A minibinder against a CRISPR type III-associated protein

An arginine projects from one strand of the target, placing a positive charge beside a surface rich in valine, isoleucine and other nonpolar side chains. The target is a CRISPR type III-associated protein domain-containing protein from Sulfolobaceae, and the sequence used here may represent a single domain of it. Its partner is a helical minibinder of 65 residues. All structures and binding effects described here are computed rather than measured.

Target sequence: MKACLFNLKFLTPNGIRIGTKIEGENTIYALKFRDKYVIPSTSWKGMFRRITESVSQSAKYIYGYHDEKESLAGAITISDSLIDAKSVVRPHVTIDRKSKTNLEKSLFSEEIVLTPVVNVKVILRGDDEIFNGWKETLRYLRDLGYFIGQGKSRGIGYIRLDDKESEYAYVSVEEKPKFRSLAEFLGTNE

Starting binder sequence: QEFEEELFEAALEILSSNMNGDSREEIIEELRRIFKKRLGEAGFSDEEIEEETEDLVENFQELLD

Backbone model:
């Protein structure tokens, strides 16, 4: 059994949109904790799980599961991400795509966090199969990217893993751990 | 051997429980507290507890940067 800590850096070239609609409001505000924007660990976990399910059979062991016979705690722990950045509130026009009615403009506003990067910490423990599933997940994020949060228009919420600026370290009581470039963990495409 | 794995598991729990913790210093103090507790339970002397605790904490400090 082994454990690693990962400091992941994601590039967010079009900013991010992490918010929830509040009943009765026409503006979707970005989620905040005190005076910083936040990507909750649950938002990260949902994104990671969806990717892992497409590239590995280990997702239930990495993220956990519960059914009528048993439950399993996941092998992964994920931080929140706190973001100290500016935002913009931007109007959003929704076009009704139902074929039987004329389009009706719906004007909503949404808060977009203008950050070029986001960071998240991850601790993963487990066997080689768990680590391989996680590796394939990170390769997907490095090579293809993904969308986090609500809405995907105009590329908002697109993130891509920067493996060269990300890092990982094995956890040990016997030896001093050292952070290494995540590029060494992921290798080149093969 | 088995005691080292107990220390490893305890440290991992502290790190995991404090992923959104306020500061590096708080995590270090939590680690110090659990290591001293486990070393005391294993029968180490007070001097050994202090010395071994600081060695263990030093190893984990690198993970917090």
């Amino acid at each position: 059994m082994k454990a690693c800590l990962f400091n992941l850096k994601f590039l967010t070239p079009n900013g991010i949109r992490i918010g929830t609609k509040i009943e009765g409001e026409n503006t979707i505000y970005a989620l905040k904790f005190r005076d910083k924007y936040v990507i909750p660990s649950t938002s990260w976990k949902g994104m990671f799980r969806r990717i892992t399910e497409s590239v590995s059979q280990s997702a239930k062991y990495i993220y956990g599961y519960h059914d009528e016979k048993e439950s399993l705690a996941g092998a992964i722990t994920i931080s929140d991400s706190l973001i100290d950045a500016k935002s913009v509130v931007r109007p959003h026009v929704t076009i009704d795509r139902k074929s039987k009615t004329n389009l009706e403009k719906s004007l909503f506003s949404e808060e977009i966090v203008l950050t070029p990067v986001v960071n998240v910490k991850v601790i993963l423990r487990g066997d080689d199969e768990i680590f391989n599933g996680w590796k394939e997940t990170l390769r997907y994020l490095r090579d293809l990217g993904y969308f986090i949060g609500q809405g995907k228009s105009r590329g908002i919420g697109y993130i891509r893993l920067d493996d060269k600026e990300s890092e990982y370290a094995y956890v040990s009581v016997e030896e001093k751990p050292k952070f290494r470039s995540l590029a060494e963990f992921l290798g080149t495409n093969e | 051997q088995e005691f080292e794995e107990e220390l490893f598991e305890a440290a991992l729990e502290i790190l995991s429980s404090n992923m959104n913790g306020d500061s590096r210093e708080e995590i270090i103090e939590e680690l110090r507290r659990i290591f001293k507790k486990r070393l005391g339970e294993a029968g180490f002397s007070d001097e050994e507890i202090e010395e071994e605790t600081e060695d263990l904490v030093e190893n984990f400090q690198e993970l917090l940067d």

In the starting model, the binder's first helix lays F8 against target M1, A3, V171 and V173, and L12 against target A3 and the arginine, R125, which also forms a salt bridge with binder E9. In the following loop, M19 lies across target T77 to S79 and K121 to I123, while N20 hydrogen bonds to target D80. The third helix brings F60 and L63 against target V171 and its neighbours. Each candidate is made by mutating the running best, initially this starting binder.

The first candidate carries S16F, E62K and L64A, and is predicted to bind far less tightly than the running best. Binder S16, in the first helix, rests on target T77, whereas E62 only grazes target P177 and F179, and L64 target K121. The variant has no reliable placement. A phenyl ring may be hard to fit where the serine sat, but its effect cannot be separated from the others.

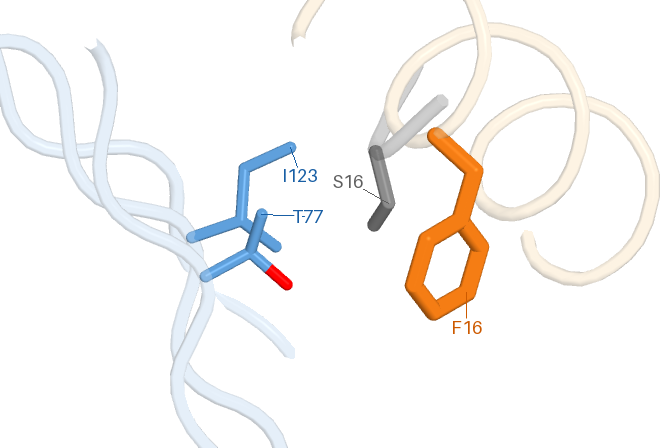
S16F is overlaid on the earlier pose near target T77 and I123, with the old side chain gray, the new one orange and target residues blue. Throughout, dashed lines are the polar contacts of just the one model drawn; a bond that most other predictions lack is treated as absent in the text.

The predicted affinity conferred by L7V and S16L trails far behind that of the running best. Binder L7 makes only glancing contact with target V173, and S16 again gives up its small polar side chain beside target T77. No dependable complex emerges. The shared position suggests, without proving, that nonpolar bulk is unwelcome there.

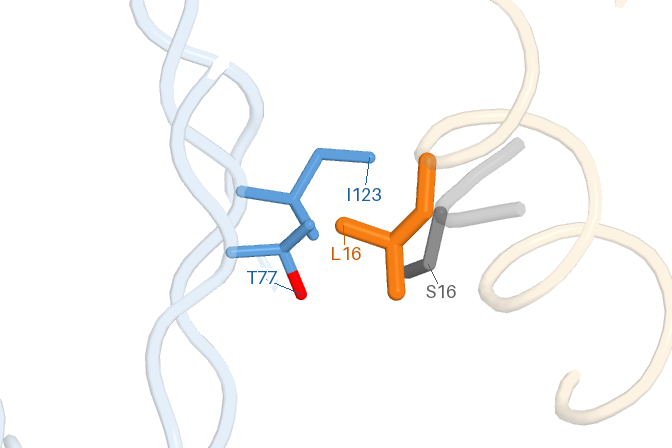
S16L is overlaid on the earlier pose beside target T77 and I123.

With E4K, N59Y and E62A, predicted binding improves greatly, and this candidate becomes the running best. Binder E4 lay against target E174, a like charge; lysine removes that pairing and rests on target V173. In the third helix, N59 hydrogen bonded to the backbone of target V173, whereas Y59 bonds to the backbone of target S172 and E175 and leans on P177. Binder A62 also settles against this proline, and E13 replaces E9 as the partner of target R125. Less repulsion and a closer fit to the target loop are both plausible causes, though no single mutation can take the credit.

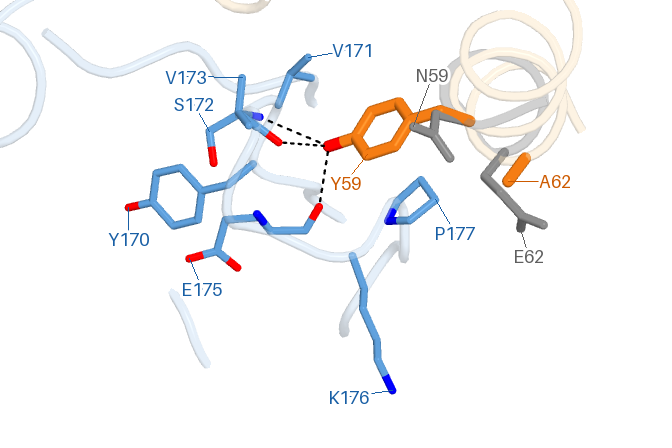
N59Y and E62A are shown with target residues Y170 to P177.

With S16E and N18W, the modelled interaction suffers badly. Binder E16 keeps the contact with target T77, reaches I123 and forms a salt bridge with R125, which also exchanges binder E13 for E9. Position 18 has no lasting target contact as either asparagine or tryptophan. Binder Y59 now touches target E175 but loses its hydrogen bond to that backbone. These contacts do not explain so large a loss.

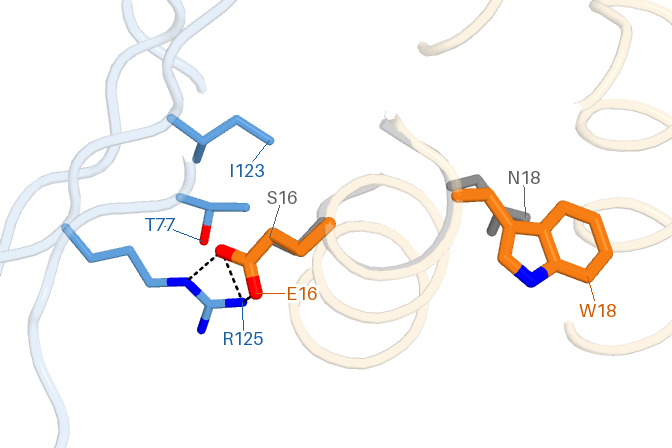
S16E and N18W are shown with target T77, I123 and R125.

The combination of E6Q, S16E and N20L is expected to weaken binding greatly. Binder position 6 stays clear of the target, and E16 again pairs with target R125. In the loop, N20 hydrogen bonded to both the backbone and side chain of target D80; leucine has no polar group for this and retains only a contact with S79. Binder M19 also loses target I78, and A62 loses P177. A loosened loop is a reasonable inference.

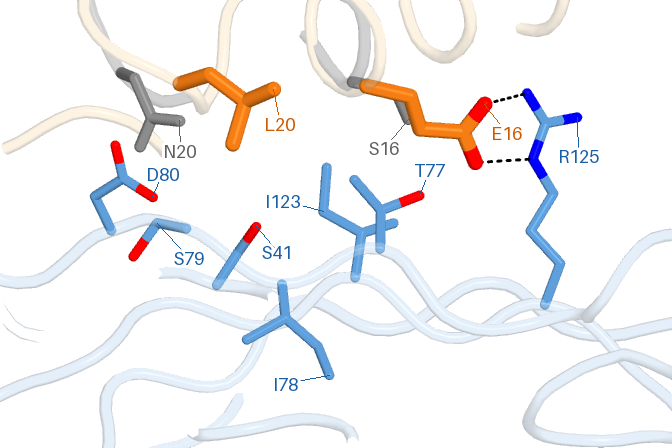
S16E and N20L are shown with target T77 to D80, I123 and R125.

The S16M and Y59H variant is predicted to bind less tightly than the running best. Binder M16 adds target I123 to the contact with T77. H59 keeps the tyrosine's backbone partners, adds a hydrogen bond to the backbone of target V173 and lies along more of that loop. Among other shifts, binder L12 leaves target V171 and A62 leaves P177. The cause is unclear, but broader contact at the mutated positions evidently does not ensure a better prediction.

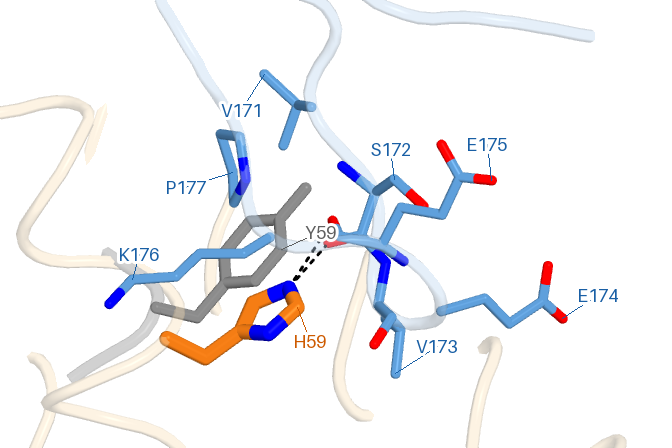
Y59H is shown with target residues V171 to P177.

The computed affinity with L7A, E13Q and M19V falls far below that of the running best, and no trustworthy pose is found. Binder L7 had no lasting contact, but E13 paired with target R125 and M19 spanned the target segments around I78 and V122. Glutamine lacks the charge, and short, branched valine probably lacks the reach.

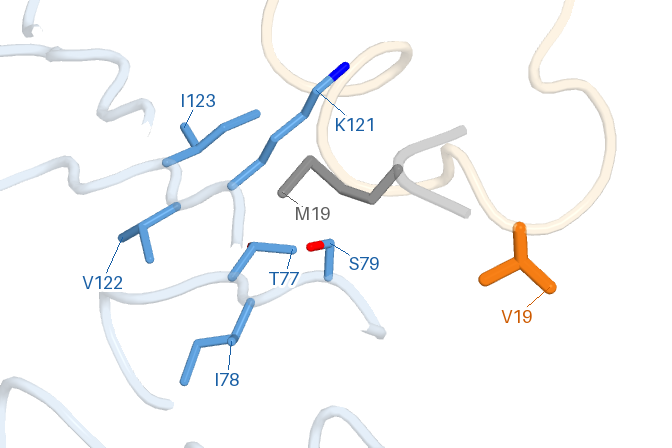
M19V is overlaid on the earlier pose with target T77 to S79 and K121 to I123.

For K4M, E13F and L63M, predicted binding deteriorates sharply. The binder adopts a different pose. Its residue 4 leaves target V173 and merely brushes R34, while residue 63 abandons target L5, V171, P177 and F179 for a faint contact with I78. Binder F13 trades a salt bridge for packing against target I123, R125 and V171 to V173, which apparently does not compensate.

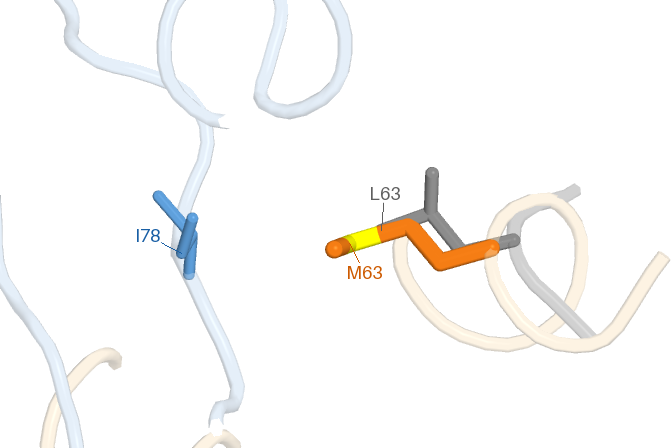
L63M is shown near target I78, with the old binder overlaid on the new pose.

The modelled interaction of the K4W, L15V and Y59R variant suffers severely, and its position on the target is uncertain. Binder K4 rested on target V173, and L15 only skimmed I123. Arginine at binder position 59 can donate hydrogen bonds, but it offers target P177 no aromatic ring and may bring positive charge near K176.

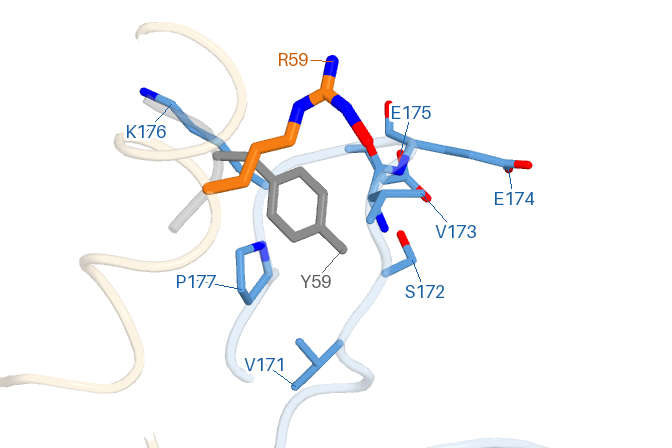
Y59R is shown with target residues V171 to P177.

Together, F8Q, E13M and Y59E are expected to weaken binding greatly. They remove the binder's aromatic rings from target V171 to V173 and from P177, along with the charge that met R125. Polar replacements probably cover the valines and proline poorly, although there is no reliable pose in which to check this.

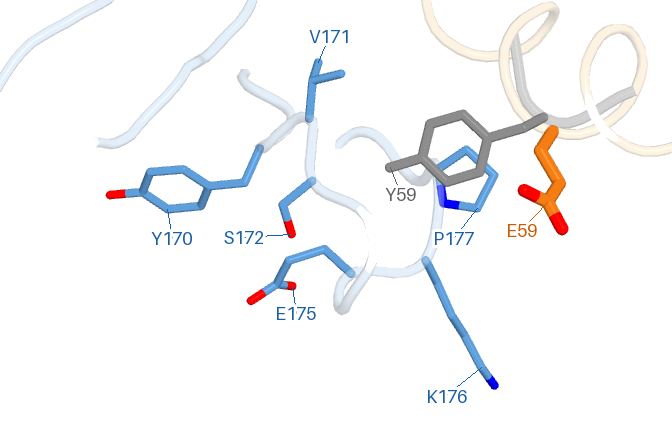
Y59E is overlaid on the earlier pose near target S172, E175, K176 and P177.

The E13Y, Y59F and L63I variant is predicted to bind far less tightly than the running best, with no settled placement. Two of these mutations look conservative, yet phenylalanine lacks the hydroxyl available for bonding to the target backbone at S172 and E175, and isoleucine presents a different shape to target L5 and F179. Binder E13 also loses its charge, so the blame cannot be apportioned.

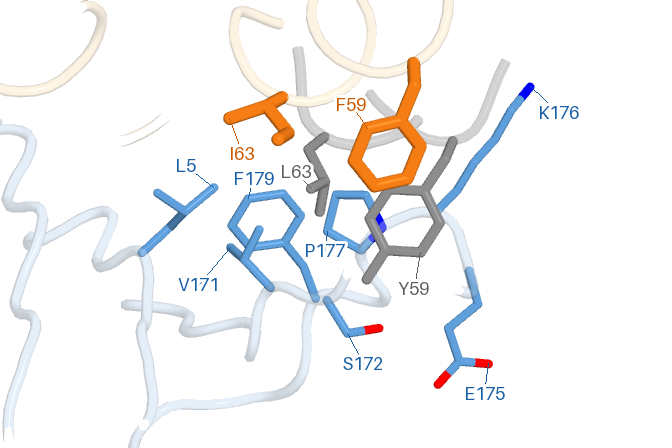
Y59F and L63I are shown with target L5, V171, S172, E175, P177 and F179.

The predicted affinity conferred by N20L and D65N lags far behind that of the running best, and the complex is poorly defined. Binder D65, at the chain's end, had no lasting target contact. Suspicion therefore falls on losing the N20 amide, which hydrogen bonded to target D80.

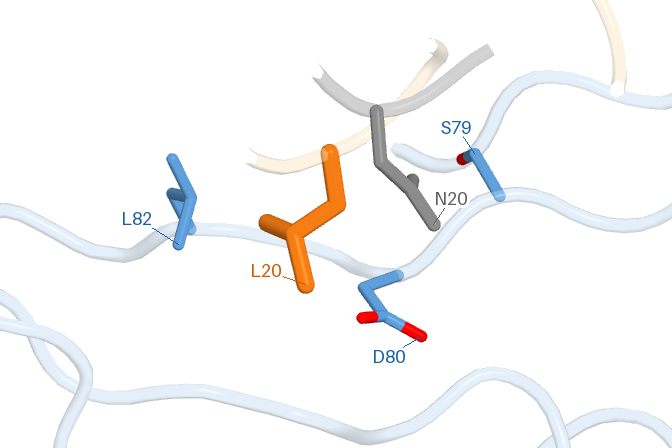
N20L is shown with target S79, D80 and L82.

With F8M, N20T and A62K, computed binding deteriorates steeply, leaving no credible pose. Methionine replaces the binder's flat ring on target V171 to V173, and a long, charged lysine replaces the alanine against target P177. Threonine remains polar, but may be too short to reproduce the asparagine's bonds to target D80.

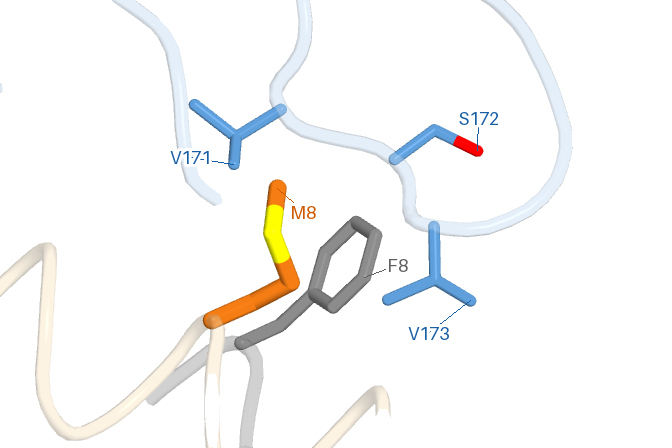
F8M is shown with target V171, S172 and V173.

The predicted interaction of the F8M, E9V and S16N variant suffers heavily. Binder F8 again loses its ring, E9 had only a marginal contact with target R125, and S16 sat against target T77. The new contacts cannot be established. Poorer cover of the target valines could contribute, as could the low helix propensity of the new binder valine.

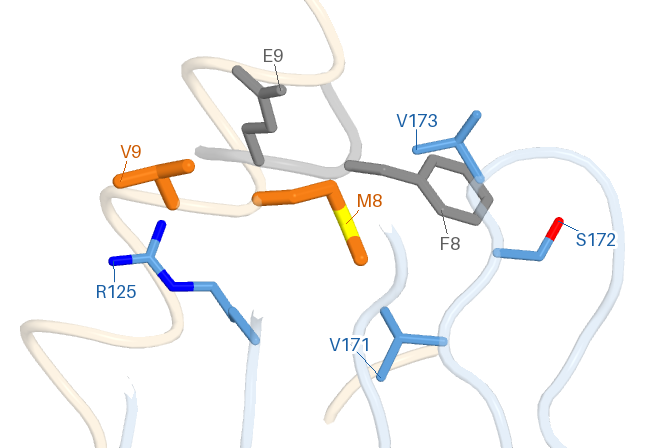
F8M and E9V are shown with target R125 and V171 to V173.

The expectation for M19Y, N20Y and L63K is much weaker binding, and the binder cannot be placed with assurance. Bulky rings replace both the flexible methionine beside target I78 and the amide at target D80. Lysine, meanwhile, puts a charge where leucine met the nonpolar target residues L5, V171, P177 and F179. Any of these could be costly.

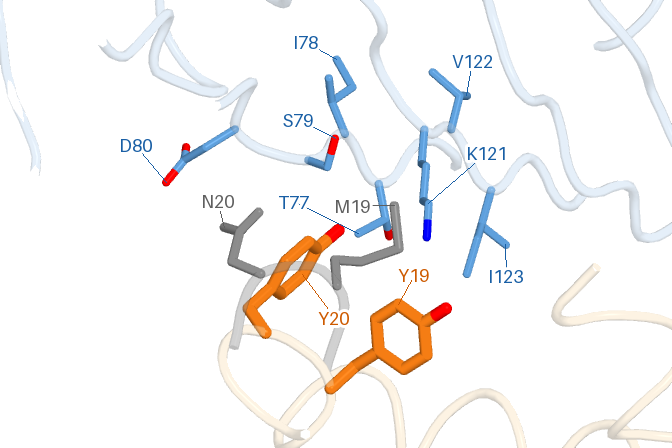
M19Y and N20Y are overlaid on the earlier pose with target T77 to D80 and K121 to I123.

The L12Y, L15Y and A62I variant is modelled as binding far less tightly than the running best. Binder L12 fitted against target A3, R125 and V171, L15 grazed I123, and A62 touched P177. Every replacement is larger, so crowding is plausible, though no dependable structure confirms it.

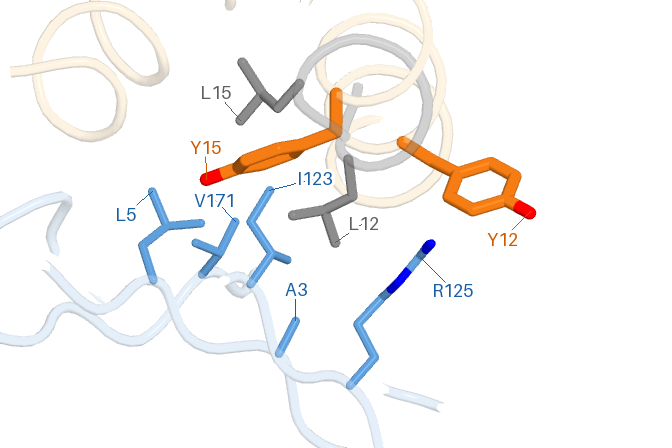
L12Y and L15Y are overlaid on the earlier pose with target A3, L5, I123, R125 and V171.

The computed affinity with F8T, L12F and F60K falls far short of the running best, and the pose is unresolved. All three original binder residues touched target V171. Shrinking one, enlarging another and charging the third probably disrupts the nonpolar cluster around that valine.

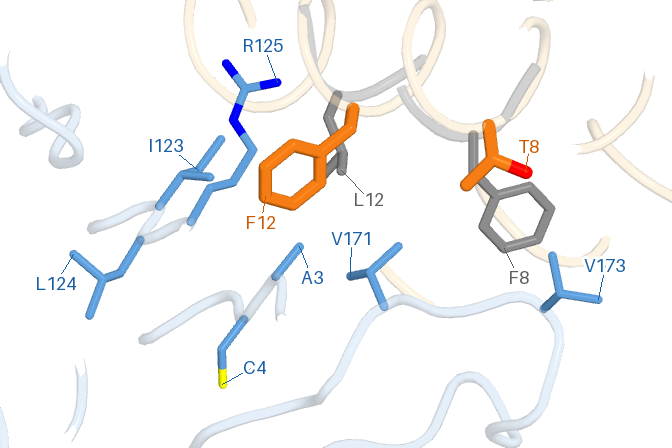
L12F and F8T are overlaid on the earlier pose near target A3, I123, R125, V171 and V173.

With S16E and D65N, predicted binding improves, and this candidate becomes the running best. Where serine touched only target T77, binder E16 also lies against I123 and forms a salt bridge with R125, while the bridge from binder E13 is lost. Position 65 has no lasting contact before or after, so E16 is the likelier source of the gain, although it is never tested alone. In hindsight, the earlier losses with S16E probably arose from its companions, N18W in one case and E6Q with N20L in the other.

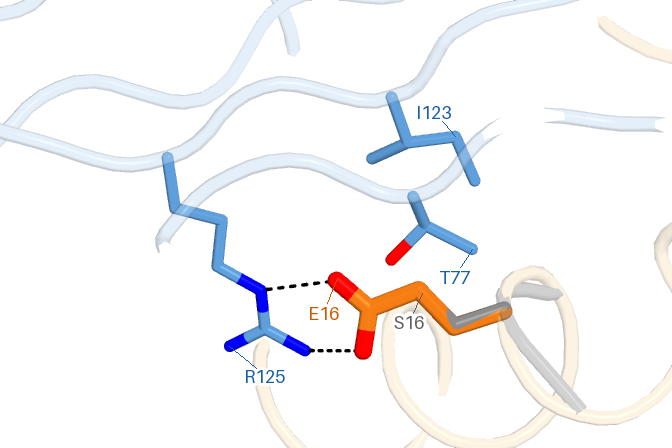
S16E is shown with target T77, I123 and R125.

This candidate is the best overall. It carries E4K, S16E, N59Y, E62A and D65N, has a confidently modelled interface, and is predicted to bind far better than the starting design.

Final binder sequence: QEFKEELFEAALEILESNMNGDSREEIIEELRRIFKKRLGEAGFSDEEIEEETEDLVEYFQALLN

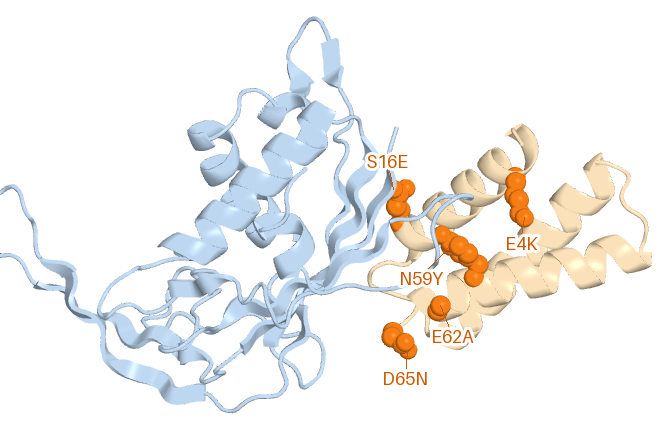
The whole final complex is shown with the target pale blue, the binder pale orange and side chains that differ from the start as orange spheres.

The predictions favor a binder that covers the target's nonpolar surface with closely fitting side chains: F8, L12 and F60 around target V171, a long, flexible M19 across target I78 and V122, and L63 against target L5, P177 and F179. Around these, they favor an amide at binder position 20 for target D80, and glutamates at positions 9 and 16 for target R125. Along the target loop from S172 to P177, the preferred combination is lysine at binder position 4, tyrosine at 59 to supply both a ring and backbone hydrogen bonds, and a small alanine at 62.

Because the mutations come in groups, the cautions at individual positions are inferences. The predictions argue against an acidic binder residue beside target E174, nonpolar bulk at binder position 16, aromatic rings at 12, removal of the ring at 8, and replacement of M19, N20, Y59 or L63, even by side chains that look similar.